# Minibinder design against the flagellar protein FliS

Target, FliS from Rhodobacterales: MNVAFARRLYRRTENATAPPVEDPHQIVLTTLSELETALRSLEDAQAHGARYPEASVSRSLTAIYILQSSLDFEQGEDIAANLFRLYEFCRQQVLRAFRGDHDAELGQARTTIGEIASAWREIGPQVRAGGE

Starting binder, 94 residues: NKELKRFFKKFKKYQKKELKEVRNEMKSRGFNDVDSLDELLEAIEEDDDDDDDDEDPEEFLKQMEEFMEKLGKSPEEILKAVLKQMKKLKKLLQ

Predicted complex (target, then binder):
């Protein structure tokens, strides 16, 4: 349900050179990868004392919404709750950055998402998004 | 686990409101490159969850803080737990 919503959104925002995303596992993996990329841009700006790119904030919040809304708390139980908490931690750091907090934990957020993405990739397409 | 399901429904409504506030603030700062956020908000409005729970926003924020604090764990500890759970799932599917 929420994964199908994410699939529709990403196809509308991607350029024509991106391959179509057809299954829920790939949609979640793509969303995690785009979030990690956006978080890296924020982290790089922070490290250089530069202004946070607004597009990266927008992409991060969009990706986090999709990931949190895709969680299946009835079938996912504890893992869904823990994933929600990790995504919420990331969301809070993005909002801190957006509001000018130079101490936002953007590096920890990026690392967290990257590790989740790596683990998700290793599971493969048998796993439904947020439900397992 | 109906209490958690009800909590997450309230959270979705709160998150939608916060996304609108962020978009409006970006536009007021002169940043019109908010296309992904605009497209998300349009999609959310099409999939309207119009159950209006007008609970006290302060009470919801307390519930949110308790949910996040109840485990008493750092993001690093929670990540380790998630990675262990995903590794177990990988083995079960093989």

The site is mostly helical. The binder's first helix runs past target Phe73, Phe84, Tyr65 and Phe98, and its second meets target Phe5 and Ser58. The third lies against target Arg85 and Glu88, while the fourth extends from target Leu86 toward Ile123.

All structures and outcomes here are computed, not measured, and changes in binding reflect how a structure prediction model rates each variant's interface. Each trial mutates the working design, the best binder up to that point.

## F7Y+F8H+E18V+F67L

Binder Phe7 grazes target Phe84, Phe8 rests on target Phe73 and Phe84, Glu18 pairs with target Arg91 and Arg99, and Phe67 contacts target Ala81, Phe84 and Arg85. The variant is a poorer predicted binder. Tyr7 settles on target Phe84, His8 adds a hydrogen bond to the target Gln68 backbone, and Val18 trades its salt bridges for target Leu95. Leu67 loses steady contact altogether, a plausible cost.

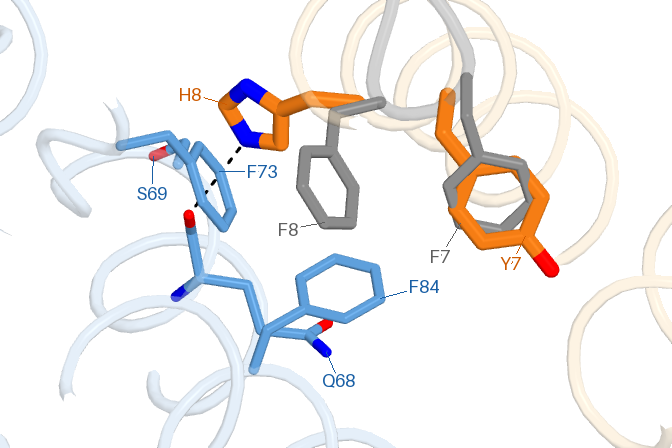
F8H and F7Y near target Gln68, Ser69, Phe73 and Phe84, with old side chains gray, new ones orange and target residues blue. In every panel, a dashed line is a polar contact in that particular model; only those that persist from model to model count as bonds in the text.

## V34L+L79M

Binder Val34 skims target Ser58, and Leu79 sits against target Leu86, Thr112 and Glu115. By the model, this pair is less likely to bind. Leu34 makes no lasting contact, Met79 exchanges target Thr112 for Ile116, and binder Leu83 leaves target Glu115. The longer methionine may disturb the fourth helix's fit.

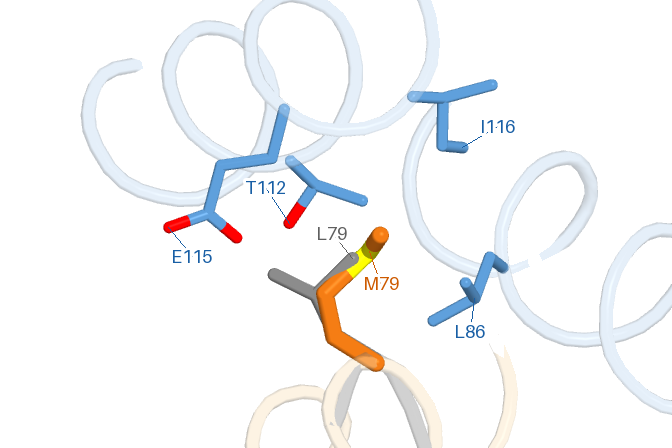
L79M with target Leu86, Thr112, Glu115 and Ile116.

## F11I+R29I+E39F+K90L

Binder Phe11 touches target Gln68, Phe84, Glu88 and Arg91, and Glu39 has a backbone hydrogen bond with target Arg12. Binder Arg29 and Lys90 form salt bridges with target Glu54 and Glu122, respectively. A poorer predicted binder results. Ile11 retains only target Phe84, and although Phe39 lies along target Arg8, Leu9 and Arg12, those polar links are gone. Hydrophobic contact probably does not repay their loss.

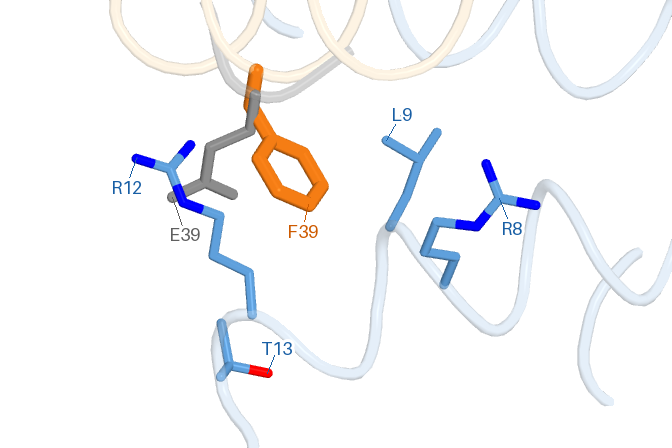
E39F with target Arg8, Leu9, Arg12 and Thr13.

## M26T+D33V+E39L+Q85I

Binder Met26 spans target Glu54, Val57, Ser58 and Phe98. Binder Asp33 brushes target Ala55, Glu39 bonds to target Arg12, and Gln85 touches target Ile79. The model finds this variant far less likely to bind. Leu39 lies on target Leu9 and Arg12, Ile85 keeps its partner, and Val33 has none. Thr26 hardly reaches the target, so the space left by methionine is a leading suspect.

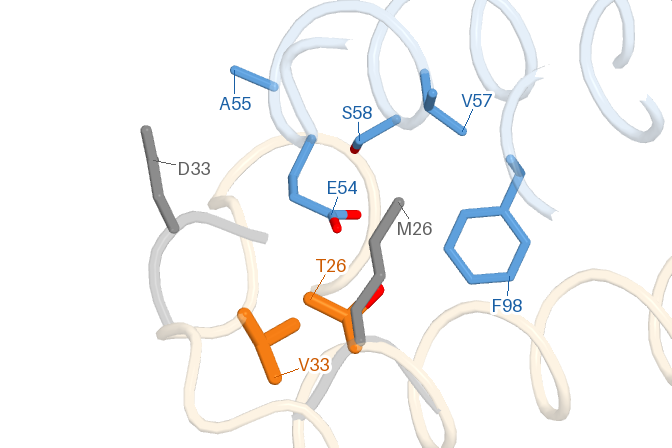
M26T and D33V with target Glu54, Ala55, Val57, Ser58 and Phe98.

## I44S+L79M

Binder Ile44 leans on target Tyr65, and Leu79 on target Leu86, Thr112 and Glu115. This is a poorer predicted binder. Small, polar Ser44 only grazes the tyrosine, while Met79 shifts toward target Ile116 and binder Leu83 again leaves target Glu115. Either mutation could be responsible.

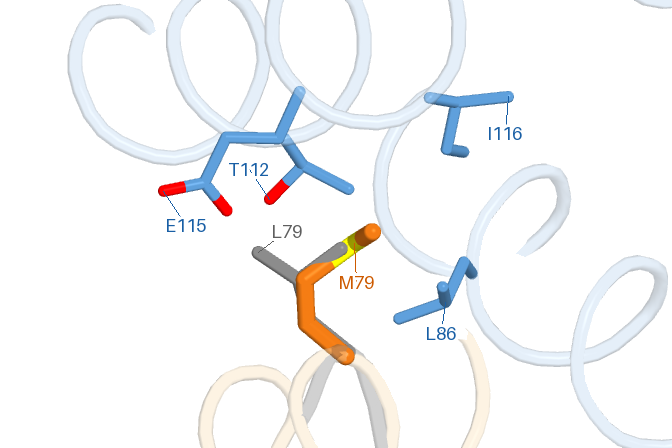
L79M beside target Leu86, Thr112, Glu115 and Ile116.

## F8W+D33L+E39Y+A43V

Binder Phe8 contacts target Phe73 and Phe84, Asp33 just reaches target Ala55, Glu39 bonds to target Arg12, and Ala43 meets target Phe5. Together the mutations make binding less likely, by the model. Trp8 and Val43 keep the same partners, Tyr39 hydrogen-bonds to target Arg12, and Leu33 has no steady contact. The added bulk may displace the first helix, since binder Leu19, Met26 and Arg29 all lose interactions, including the salt bridge to target Glu54.

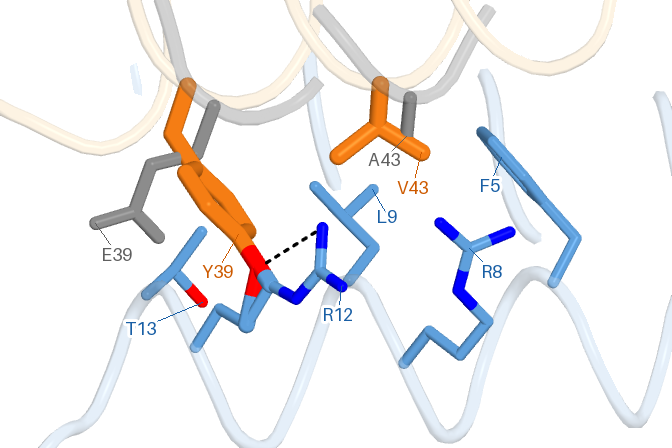
E39Y and A43V with target Phe5, Arg8, Leu9, Arg12 and Thr13.

## V34L+L93Q

Binder Val34 lightly touches target Ser58, and Leu93 lies on target Gln126 and Val127. The variant is about as likely to bind, by the model, and is not kept. Gln93 finds a hydrogen bond to the target Gly124 backbone, while Leu34 again has no partner. V34L thus seems tolerated, which points toward L79M in their earlier pairing.

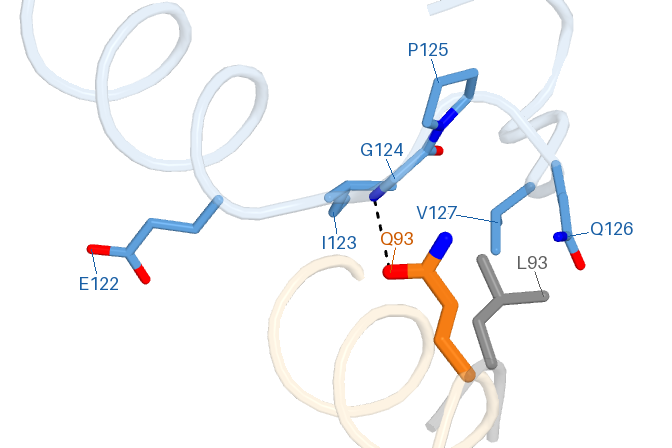
L93Q with target residues Glu122 through Val127.

## E25Y+F67Y+L71F+P75S

Binder Glu25 touches target Phe98, Phe67 and Leu71 flank target Arg85, and Pro75 rests on target Phe89. The outcome is a much poorer predicted binder. The new residues keep most of these partners, but Tyr67 loses target Ala81 and the backbone hydrogen bond to target Arg85. Binder Arg29 also loses its salt bridge to target Glu54. Both losses may contribute.

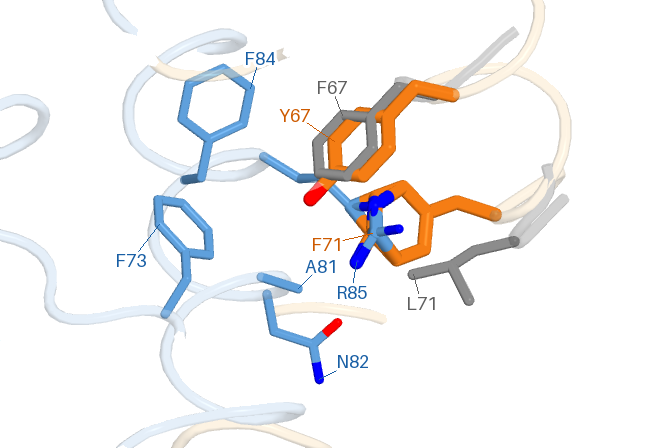
F67Y and L71F with target Phe73, Ala81, Asn82, Phe84 and Arg85.

## F11H+L71S

Binder Phe11 sits among target Gln68, Phe84, Glu88 and Arg91, and Leu71 touches target Arg85. This variant is more likely to bind, by the model, and becomes the working design. His11 stays on target Phe84 and hydrogen-bonds to target Glu88, while Ser71 still meets the arginine. A polar ring plausibly suits this partly aromatic, partly charged patch, though the two mutations are not separated.

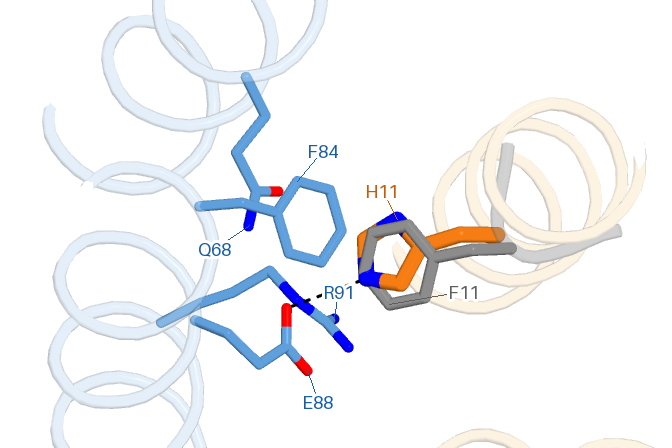
F11H with target Gln68, Phe84, Glu88 and Arg91.

## F8Y+Q15V+V34G+I44L

Binder Phe8 contacts target Phe73 and Phe84, while Gln15 touches target Tyr65 and Arg91 and hydrogen-bonds to target Gln68. Binder Val34 now has no steady partner, and Ile44 meets target Phe5 and Tyr65. The result is a better predicted binder, and all four mutations carry forward. Tyr8 keeps both rings, Val15 retains its packing without the hydrogen bond, and Leu44 stays on target Tyr65. Flexible Gly34 may let the second helix settle, as binder Ser36 gains contact with target Thr62.

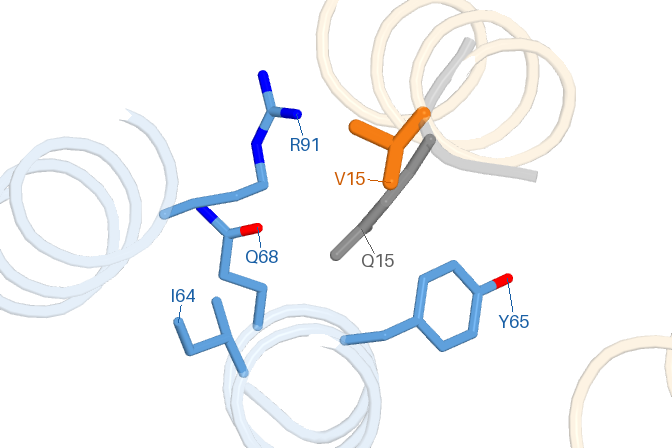
Q15V with target Ile64, Tyr65, Gln68 and Arg91.

## Y14E+E21N+L83R+K90L

Binder Tyr14 and Glu21 graze target Arg91 and Arg99, respectively. Binder Leu83 lies against target Glu115, and Lys90 pairs with target Glu122. By the model, binding becomes much less likely. Glu14 and Asn21 lack steady contacts, Arg83 forms a salt bridge with target Glu115, and Leu90 moves to target Ile123. Giving up the lysine's charge pair may hurt, as may crowding the interface with arginine.

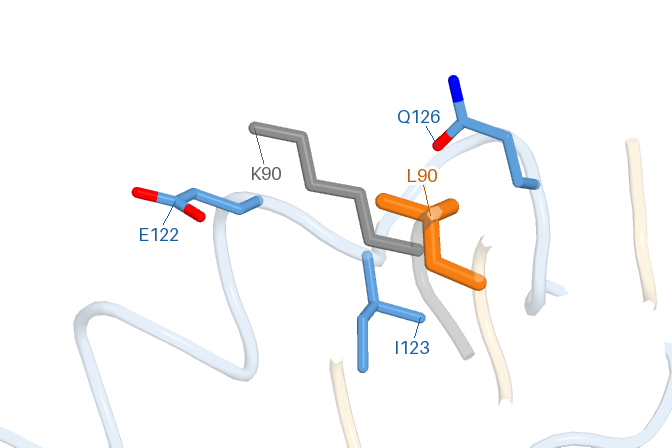
K90L with target Glu122, Ile123 and Gln126.

## D35E+L79K

Binder Asp35 has no regular partner, and Leu79 contacts target Leu86, Thr112 and Glu115. The variant is neither a better nor a poorer predicted binder, so the working design stands. Glu35 remains free. Lys79 preserves all of leucine's partners, unlike methionine, and adds a salt bridge to target Glu115. Binder Ser36 loses its hydrogen bond to target Ser58, perhaps offsetting any gain.

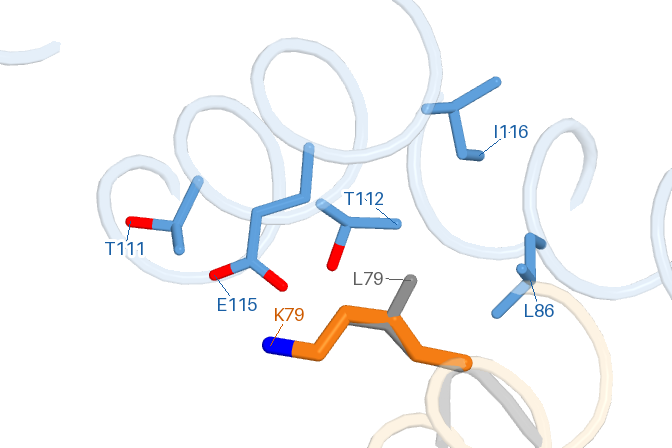
L79K with target Leu86, Thr111, Thr112, Glu115 and Ile116.

## Y8F+E18T

Binder Tyr8 lies on target Phe73 and Phe84, and Glu18 pairs with target Arg91 and Arg99. The modelled likelihood of binding barely moves, and neither mutation is adopted. Phe8 keeps both rings, while Thr18 gives up the salt bridges and touches target Leu95. Neither the tyrosine hydroxyl nor those charge pairs appear essential.

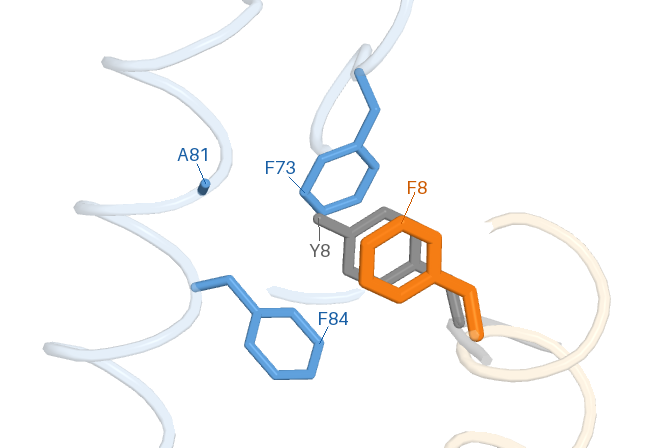
Y8F with target Phe73, Ala81 and Phe84.

## D47E+M64L+S71P+Q85S

Binder Asp47 has no lasting contact, while Met64, Ser71 and Gln85 touch target Glu88, Arg85 and Ile79, respectively. This set gives a better predicted binder and becomes the working design. Glu47 reaches target Met1, and the other three keep their partners. Proline may stiffen the loop, but the contacts alone do little to explain the gain.

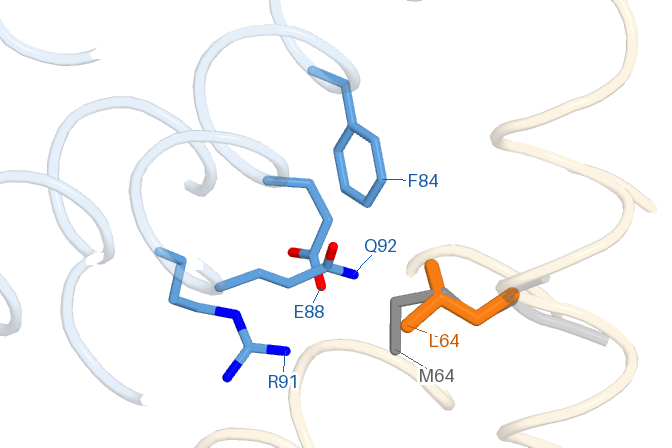
M64L with target Phe84, Glu88, Arg91 and Gln92.

## K12W+V22F+R29L+P71K

Binder Lys12 touches target Ser69, Val22 target Phe98, and Pro71 target Arg85. Binder Arg29 links target Glu54 with the target Phe98 backbone. The variant is far less likely to bind, by the model. Trp12 and Phe22 spread over more of the target, but Leu29 loses both polar links and Lys71 leaves the arginine. Binder Met26 and Ser36 also lose contacts with target Ser58, suggesting that the large rings may push the binder out of position.

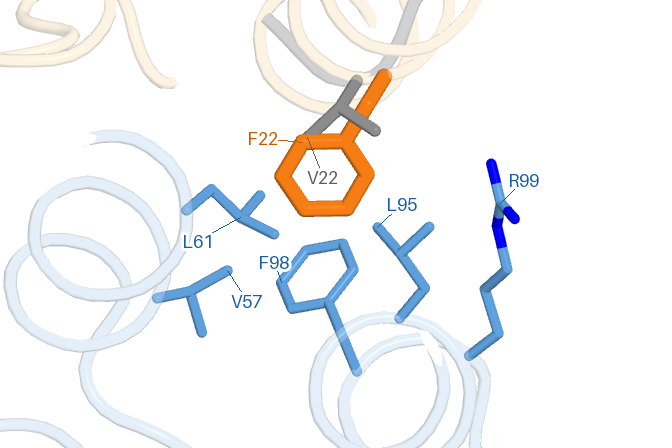
V22F with target Val57, Leu61, Leu95, Phe98 and Arg99.

## R29N+L37M

Binder Arg29 engages target Glu54 and Phe98, and Leu37 touches target Ser58 and hydrogen-bonds to it through the backbone. This is an equally good predicted binder, or nearly so, and is not kept. Met37 reaches target Leu61, while binder Ser36 loses its hydrogen bonds. Asn29 still hydrogen-bonds to target Glu54, so a polar link there may suffice without a charge.

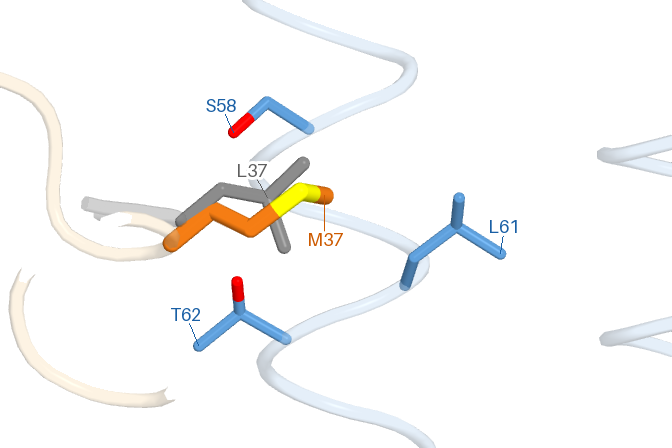
L37M with target Ser58, Leu61 and Thr62.

## The final design

The best design carries F8Y+F11H+Q15V+V34G+I44L+D47E+M64L+L71P+Q85S. It is a far better predicted binder than the start, and the model is confident in its interface.

Final sequence: NKELKRFYKKHKKYVKKELKEVRNEMKSRGFNDGDSLDELLEALEEEDDDDDDDEDPEEFLKQLEEFMEKPGKSPEEILKAVLKSMKKLKKLLQ

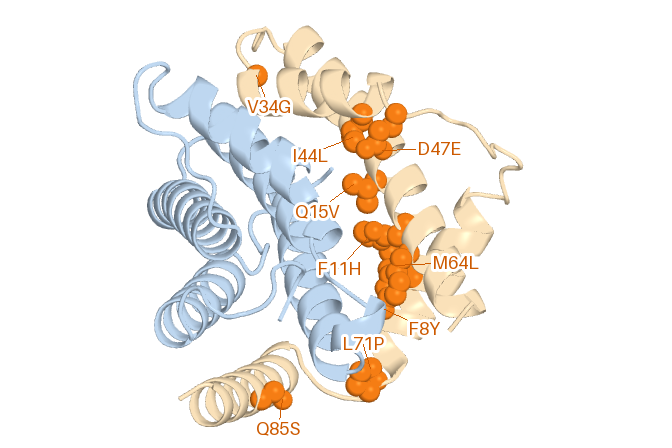
The whole final complex, target pale blue and binder pale orange, with side chains that differ from the start as orange spheres.

## What FliS wants from a binder

Because mutations come in groups, these preferences are inferences. On the binder's first helix, the predictions favor phenylalanine or tyrosine at 8 against target Phe73 and Phe84, and histidine at 11 beside target Glu88. They also favor methionine's reach at 26 near target Phe98, and a hydrogen-bond donor at 29 for target Glu54.

Further along, the favored binder has leucine at 44 on target Tyr65, phenylalanine at 67 against target Phe84 and Arg85, leucine or lysine at 79 by target Leu86, and lysine at 90 opposite target Glu122. Binder Leu40, Ile78, Val82 and Met86 supply broad packing but are never varied.

The predictions argue against methionine at binder position 79, hydrophobic replacements at 29, 39 and 90, and large rings at 12 and 22. Extra contact area does not help in these variants when existing hydrogen bonds and salt bridges are lost along the way.